Scientist: The target is molybdenum cofactor guanylyltransferase from Methylothermaceae.

Target sequence: MGKTKLTMTIPPNQITGLVLAGGRAKRMNTQDKGLIDCAGRPLISYAIDVLNQVCSDILINANRSLEQYKTFGMPVIQDATTTFDGPLAGILAGLNVASTPYLISIPCDCPKLEADTLRRLVQALETKNGEISMPHDGSRAHPVIMALRTHLAPSLSAQLAAGERKIDRWTQKHECVLIDCSDNPDQFLNVNTPEDLQQMEHQLRTKPS

Starting minibinder: MNKEEFEEMFEEYLELFAEIREEAIRRGKSEEVLEAILETAISIGINMLQLGAMKNVRKVLKRYRELWEEYLKQ

Here is the predicted structure of the unmutated complex.
């Protein structure tokens, strides 16, 4: 009765989920994107729902609207105050407070993202001896949607302290695995404009999963 | 958490930071590594103080010790 790589499922209590709810300057019509209504719910709630299917612990990374994000019932964490580093700063903040061996990072603006994709990302770290995994939709990878080994926290912190702030440059230095998700690229559609929002709302209301 | 529990935890956090920093200095680590240790401590402190309710703060501190002790051996 041992586990094999092909049949192993990483238990939720080994995984910290992190929702990236905004850089300090991100806005959509003066609102935090994660708090905008999408098909009757705040946009971030879809990210929380998919993480709840995979992770026992969920963190929201936000640097403003903190009281509003706290109403979702998860800890809200901020970036370190000494640097500006885009999404890596939020990921590092999550890595620094994670007590699990794995962390999954996702944005708050991809409401169709699938739990199976997240499970495959974490599993690939074990089955392919990776440190970072990202989905590839057939055309491109989607960074900030990542599974990470949390042992990377000191390395990322040292890299940011040394001035390397680009996601591509950091991930190239580690064992990075791409997961083929070309069979369902629509899960990676994000909401950036009011037109995106209207289209997403129609999709969520009229298309069963 | 009550005031005494918070103060004890905060003292453990400060002691842990000092221990990791001293180890890095003893091993001759670069200024960038020392800065990273400080920034990590600040990150944990901000989120520990502002949240006041991270469920697993002691597990976080244990993880911080484990990861940094291992990193510094390299």
């Amino acid at each position: 009765m041992g586990k094999t790589k092909l049949t192993m499922t990483i238990p939720p209590n080994q995984i910290t989920g992190l929702v990236l709810a905004g850089g300090r300057a991100k806005r959509m019509n003066t609102q935090d994107k994660g708090l905008i209504d999408c098909a009757g719910r705040p946009l971030i709630s879809y990210a929380i729902d998919v993480l709840n299917q995979v992770c026992s612990d969920i963190l929201i990374n936000a640097n403003r609207s903190l009281e509003q994000y706290k109403t979702f019932g998860m800890p809200v964490i901020q970036d370190a105050t000494t640097t500006f580093d885009g999404p890596l700063a939020g990921i590092l903040a999550g890595l620094n407070v994670a007590s699990t061996p794995y962390l999954i990072s996702i944005p708050c603006d991809c409401p169709k993202l699938e739990a199976d994709t997240l499970r495959r990302l974490v599993q690939a770290l074990e089955t392919k001896n990776g440190e970072i995994s990202m989905p590839h939709d057939g055309s491109r990878a989607h960074p900030v949607i990542m599974a990470l080994r949390t042992h990377l926290a000191p390395s990322l912190s040292a890299q940011l302290a040394a001035g390397e702030r680009k996601i591509d440059r950091w991930t190239q230095k580690h064992e990075c695995v791409l997961i083929d998700c070309s069979d369902n690229p629509d899960q990676f559609l994000n909401v950036n404009t009011p037109e995106d929002l209207q289209q997403m709302e129609h999709q969520l209301r009229t298309k069963p999963s | 958490m009550n005031k005494e529990e918070f103060e004890e935890m905060f003292e453990e956090y400060l002691e842990l930071f000092a221990e990791i920093r001293e180890e890095a200095i003893r091993r001759g680590k670069s200024e960038e590594v020392l800065e990273a240790i400080l920034e990590t401590a600040i990150s944990i402190g901000i989120n520990m103080l502002q949240l006041g309710a991270m469920k697993n703060v002691r597990k976080v501190l244990k993880r911080y010790r484990e990861l940094w002790e291992e990193y510094l051996k390299q």

Colleague: Every structure and binding outcome here comes from computation, not measurement.

Scientist: What does Gln50Ser do, in the binder's second helix?

Colleague: It is predicted to be neutral, so the starting design stays the baseline. Gln50 only grazes the target's Lys70, while serine hydrogen-bonds to the backbone of target Val76. That bond brings no clear advantage.

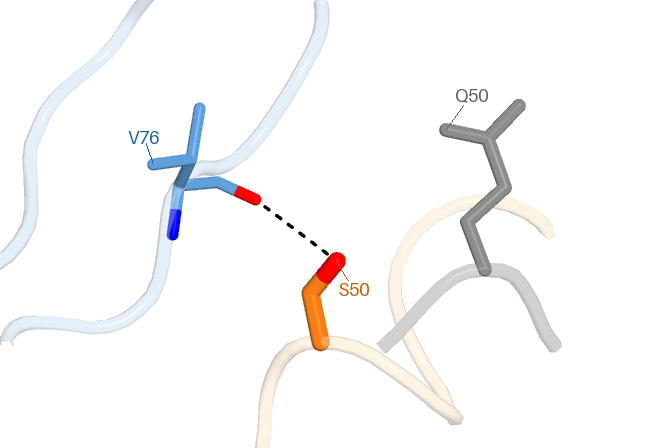
Gln50Ser near target Val76, with the old binder laid onto the new pose; close-ups show old side chains gray, new ones orange and target residues blue. In every panel, a dashed line is a polar contact in that particular model; the text counts only contacts that most of the models share.

Scientist: And Met54Tyr/Arg63Asn/Trp68Thr, in the third helix?

Colleague: The calculation strongly disfavors it and finds no reliable binding position. In the baseline, Arg63 hydrogen-bonds to target Thr150, Trp68 rests on target Pro154, and Met54 has no lasting contact. The shorter asparagine and threonine may fall short of those partners.

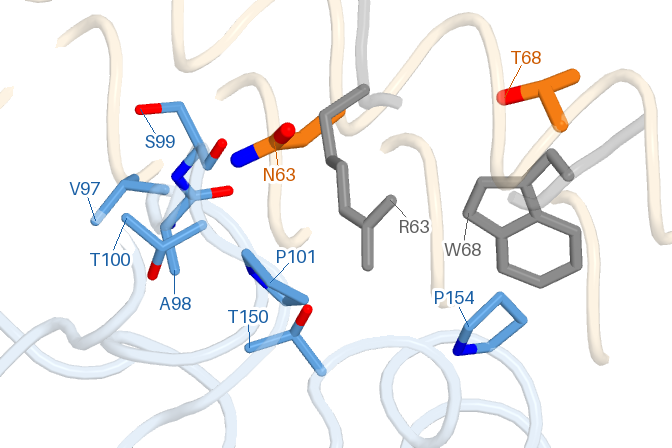
Arg63Asn/Trp68Thr laid onto the earlier pose, with target Ser99, Thr150 and Pro154.

Scientist: How about Arg63Ala/Leu67Glu/Tyr71Ala, along the same helix?

Colleague: That is expected to hurt badly, again leaving the placement uncertain. Alanine cannot make Arg63's hydrogen bond or replace Tyr71's ring against target Pro154. Glutamate adds charge where Leu67 meets target His151 and Pro154. Any of these could contribute.

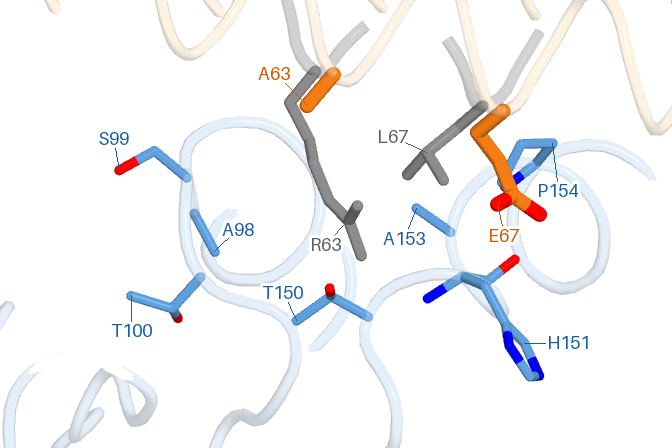
Arg63Ala/Leu67Glu laid onto the earlier pose, with target Thr150, His151 and Pro154.

Scientist: What happens with Glu39Met/Ala41Leu/Leu67Ser?

Colleague: This design is predicted to bind more tightly and becomes the baseline. Glu39 only brushes the target's Ala80 and Thr83, whereas methionine lies against its Phe84, a plausible hydrophobic match. Position 41 stays off the interface, and Ser67 keeps leucine's partners.

Elsewhere, binder Ser43 gains a hydrogen bond to target Asn96, and binder Arg63 one to the backbone of target Thr100, while binder Thr40 loses its contacts. No single swap can take the credit.

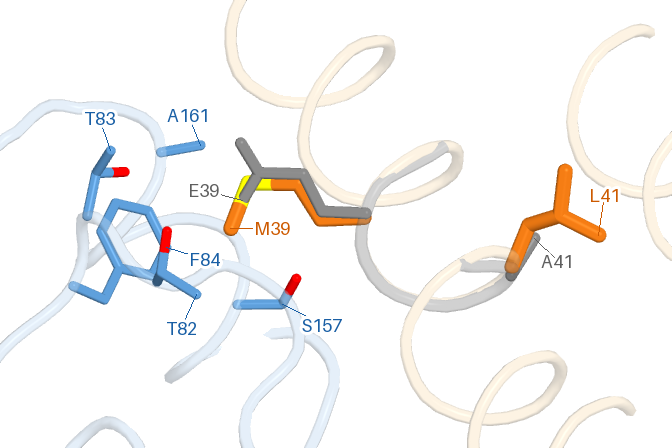
Glu39Met/Ala41Leu, with target Thr83, Phe84 and Ser157.

Scientist: From there, what about Met39Arg/Ile42Val/Ile44Ser in the second helix?

Colleague: It is predicted to bind more weakly, so the baseline stands. Arginine gives up target Phe84 and only skims Thr81 and Thr83. Valine loses Ile42's contact with target Ala80, and serine hardly reaches target Asn96, which Ile44 lies against. Reduced nonpolar packing is a likely cause.

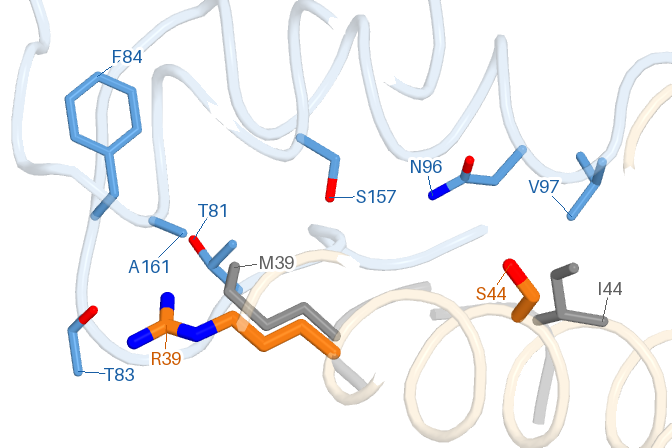
Met39Arg/Ile44Ser, with target Thr81, Thr83, Phe84 and Asn96.

Scientist: And Ala36Leu/Ile46Phe?

Colleague: The pair is predicted to be highly deleterious. Ala36 sits against the target's Ser157 and Ala158, with its backbone hydrogen-bonded to Ser157. Leucine keeps only Ala158, and binder Glu32 and Glu35 lose their nearby contacts. Phe46 still meets target Gln78, as isoleucine does, so I suspect bulk at 36 holds the helix away.

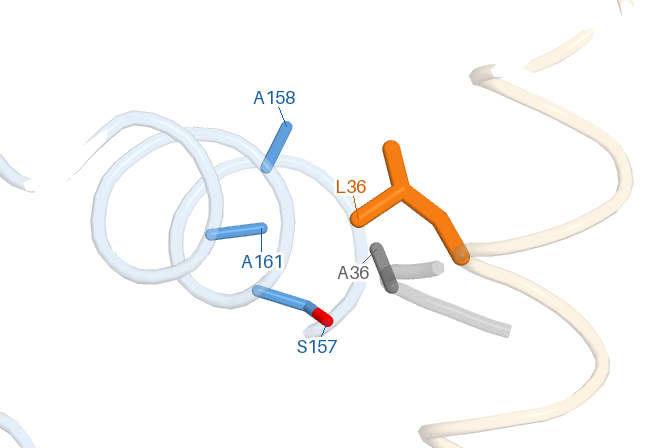
Ala36Leu, with target Ser157, Ala158 and Ala161.

Scientist: What comes of Asn47Asp/Gln50Asp/Arg63Tyr?

Colleague: It is strongly disfavored by the calculation, with no trustworthy arrangement of the complex. In the baseline, Asn47 and Gln50 hydrogen-bond to the backbone of target Gln78 and Val76, respectively. Arg63 lies along the target's Ser99 to Pro101 loop and bonds to its Thr100 and Thr150. The aspartates lack amide donors and tyrosine lacks arginine's flexible reach, so both helices may lose their anchors.

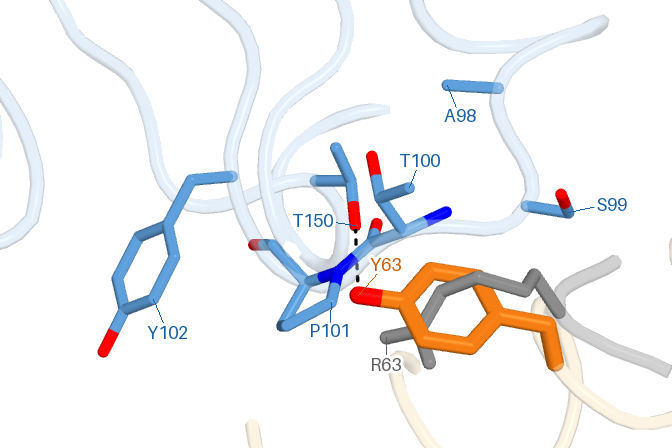
Arg63Tyr, with target Ser99, Thr100, Pro101 and Thr150.

Scientist: How does Glu35Trp/Ala36His/Asn47Trp fare?

Colleague: It is predicted to bind much more weakly, and the binder shifts. Trp35 loses glutamate's contact with target Ala161. His36 trades the target's Ser157 and Ala158 for Phe84 and Ala161. Trp47 touches target Ile77 and Val97 but lacks the bond to Gln78. The new rings apparently cannot make up for the original close fit.

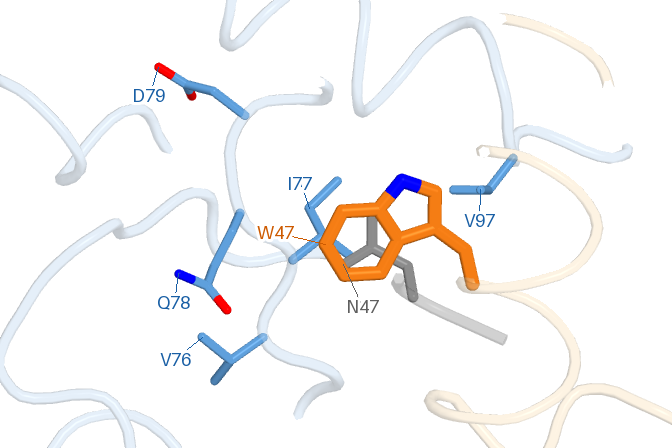
Asn47Trp, with target Ile77, Gln78 and Val97.

Scientist: What about Ala36Met/Ile42Glu?

Colleague: Expect it to hurt considerably. Methionine keeps the target's Ser157 and Ala158 and adds Pro154, but the backbone hydrogen bond disappears. Glu42 loses isoleucine's contact with target Ala80, and binder Gln50 loses its bond to target Val76. Crowding at 36 could again be involved, as could the charge at 42.

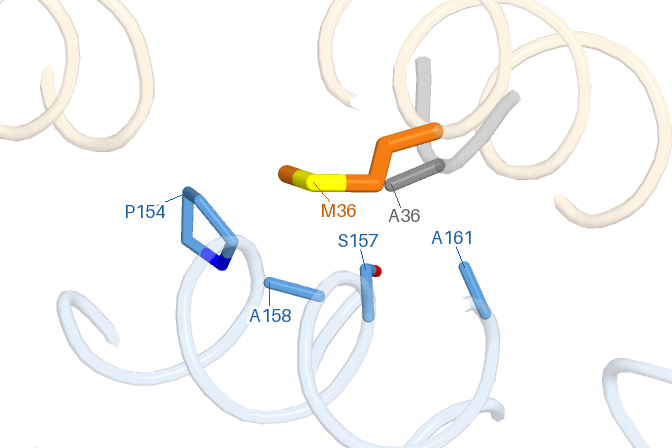
Ala36Met, with target Pro154, Ser157 and Ala158.

Scientist: And Ser43Gly/Asn47Asp/Arg63Ser?

Colleague: The prediction is strongly deleterious, with no dependable binding mode. Glycine removes the hydroxyl that Ser43 offers target Asn96 and can destabilize a helix. The other swaps remove the amide facing target Gln78 and the long side chain reaching target Thr100 and Thr150. Their separate costs are unclear.

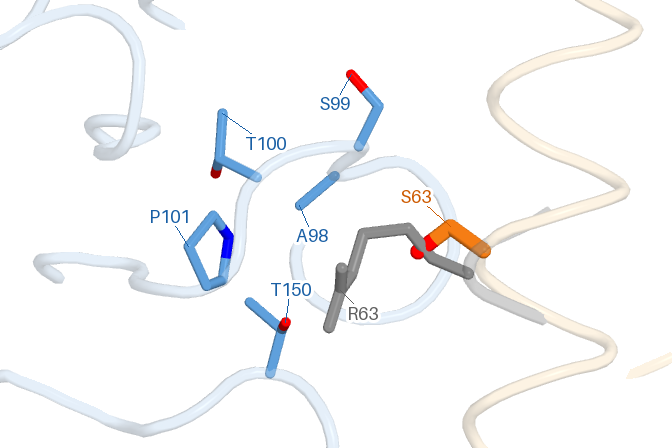
Arg63Ser, with target Ser99, Thr100 and Thr150.

Scientist: What does Ser43Glu/Tyr71Lys do?

Colleague: Much weaker binding is predicted, and the binder's position is uncertain. Ser43 fits against the target's Ala80 and Asn96, where a larger, charged glutamate may lack room. Lysine also removes the flat ring that Tyr71 sets against target Pro154 and Ser155.

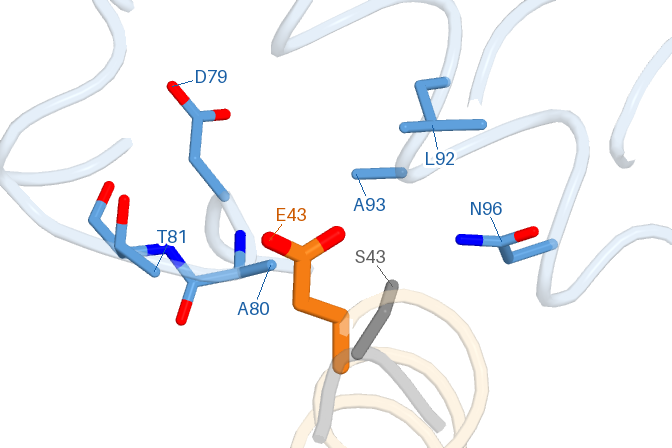
Ser43Glu laid onto the earlier pose, with target Ala80, Ala93 and Asn96.

Scientist: How about Asn47Pro/Val60Ile?

Colleague: The calculation disfavors it heavily. Ile60 keeps valine's partners, target Val97 and Ser99. Pro47 touches target Val97 but loses Ile77 and the Gln78 bond, and binder Ile46 and Gln50 lose contacts too. Proline has no hydrogen-bond donor and tends to kink helices, making it the likelier cause.

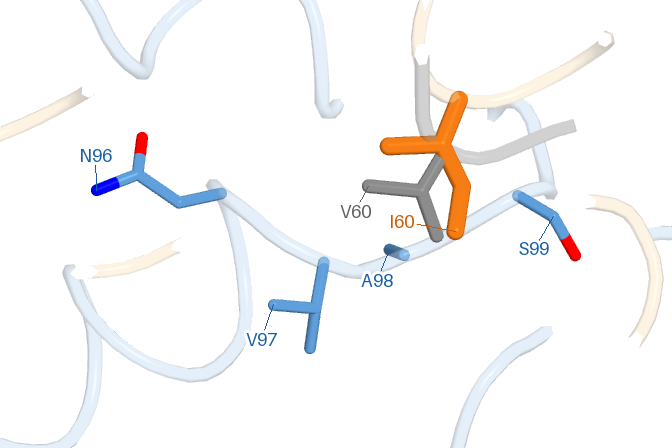
Val60Ile, with target Val97 and Ser99.

Scientist: And Ser43Ala/Ile46Thr/Ser67Gly?

Colleague: Together they are expected to hurt a great deal. Ala43 retains target Ala80 but loses Asn96, Thr46 no longer reaches target Gln78, and Gly67 scarcely meets target His151 and Pro154. Each swap trims a contacting side chain, so the losses may add up.

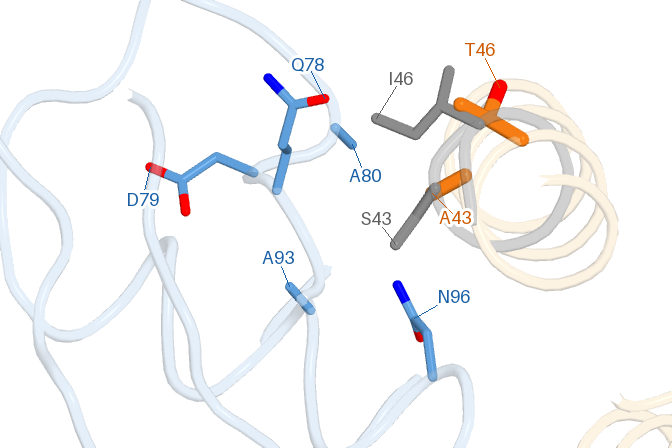
Ser43Ala/Ile46Thr, with target Gln78, Ala80 and Asn96.

Scientist: What about Asn47Asp alone?

Colleague: By itself it is predicted to be highly deleterious. Aspartate still touches target Ile77, and adds Val97, but the hydrogen bond to the Gln78 backbone is gone. Binder Ser43, Ile46 and Gln50 also lose packing. The two residues are nearly the same shape, so the site probably needs asparagine's neutral amide donor and tolerates charge poorly.

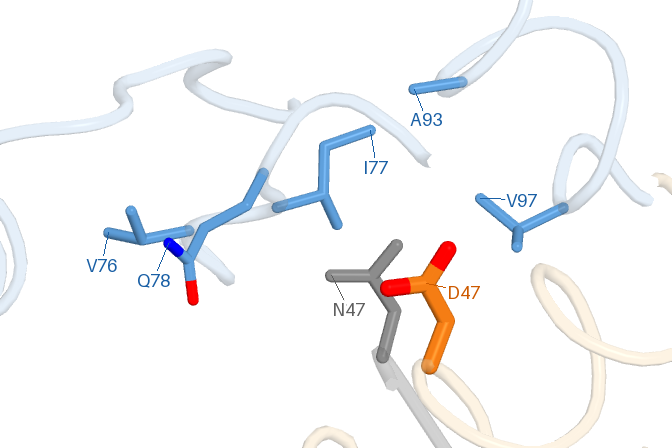
Asn47Asp, with target Ile77, Gln78 and Val97.

Scientist: How does Ala36Phe/Gln50Pro come out?

Colleague: It is predicted to bind far more weakly. Phe36 touches the target's Ser157 and Ala161 but loses Ala158 and, like the other large replacements, the backbone hydrogen bond. Pro50 gives up glutamine's contact with target Pro75 and its bond to Val76, and may distort the helix.

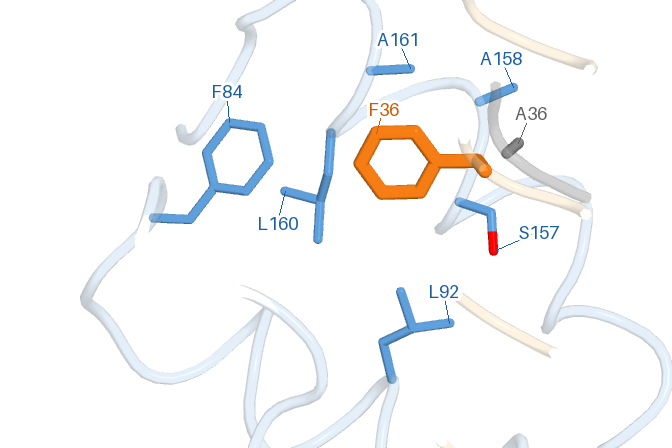
Ala36Phe, with target Phe84, Ser157 and Ala161.

Scientist: And Tyr13Leu, in the first helix?

Colleague: That swap is favored by the calculation and joins the baseline. Neither residue has a lasting contact with the target. Binder Met54 gains target Asp57, while binder Ile44, Val60 and Ser67 lose some packing. These contacts don't explain the gain, though altered packing within the binder might.

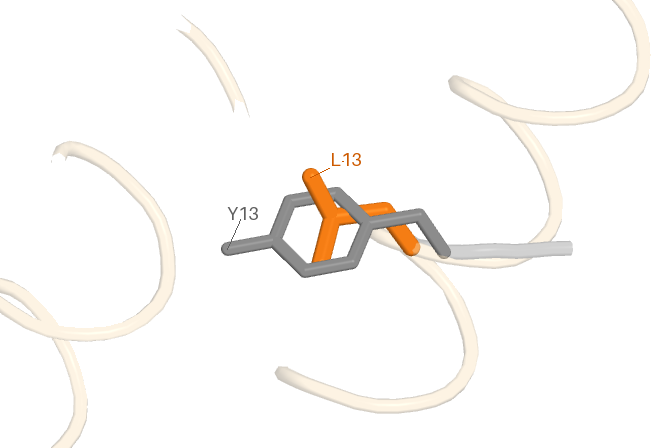
Tyr13Leu, with no target residue close enough to be drawn.

Scientist: What happens with Gln50Glu/Ala53Ser?

Colleague: The pair is expected to help and is carried into the baseline. Glu50 keeps glutamine's contact with target Pro75 and its bond to the Val76 backbone, and adds a salt bridge to target Lys70. Ser53, in a binder loop, stays off the interface as alanine does. Binder Ile44 regains target Asn96, while Leu51 and Met54 on the binder lose contacts. The charge pairing is a plausible reason, though it isn't isolated.

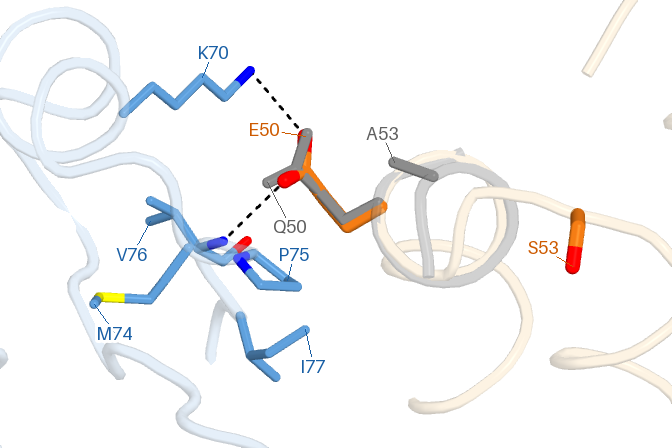
Gln50Glu/Ala53Ser, with target Lys70, Pro75 and Val76.

Scientist: And Glu50Arg/Trp68Val?

Colleague: Binding is predicted to be much weaker, so the baseline holds. Arg50 hydrogen-bonds to target Gln78 but loses Lys70, Pro75 and Val76. Val68 still touches target Pro154, with a much smaller side chain. Putting a positive charge near the target's lysine probably contributes.

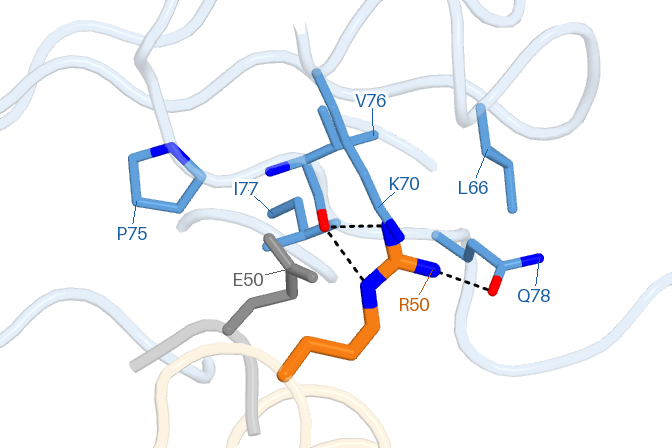
Glu50Arg, with target Lys70, Val76 and Gln78.

Scientist: Which design is best overall?

Colleague: The one carrying Tyr13Leu/Glu39Met/Ala41Leu/Gln50Glu/Ala53Ser/Leu67Ser. It is predicted to bind far more tightly than the start, with a confidently modelled interface.

Final sequence: MNKEEFEEMFEELLELFAEIREEAIRRGKSEEVLEAILMTLISIGINMLELGSMKNVRKVLKRYRESWEEYLKQ

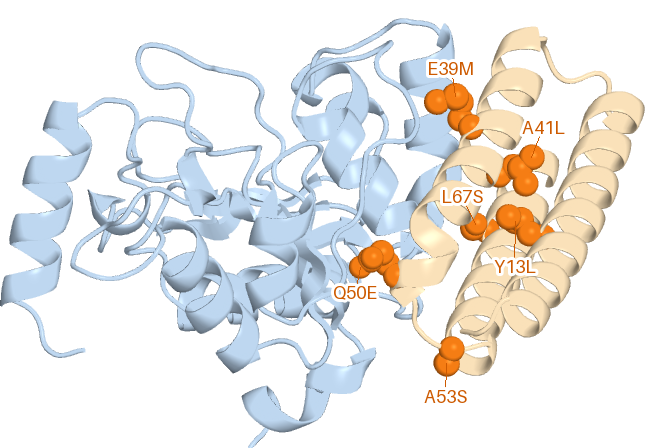
The final complex, with the target pale blue, the binder pale orange and side chains that differ from the start as orange spheres.

Scientist: So what does this target want from a binder?

Colleague: The predictions favor close contact through the binder's second and third helices. On the second, the clearest preference is Asn47, whose amide bonds to the target's Gln78 backbone. They also favor a small alanine at 36 against target Ser157, a small hydroxyl at 43 for target Asn96, and glutamate at 50 beside target Lys70. Isoleucines at 42, 44 and 46 supply packing, as does Met39, which ends up against target Thr81.

On the third helix, they favor a long arginine at 63 reaching target Thr100 and Thr150, with Ser67 and the rings of Trp68 and Tyr71 around target Pro154. Away from the interface, leucine is preferred to tyrosine at 13.

The predictions argue against aspartate at 47, bulk at 36, positive charge at 50, replacing Ser43 or Arg63, and proline or glycine within the contacting helices. Apart from positions 13 and 47, these preferences rest on combined swaps and are less certain.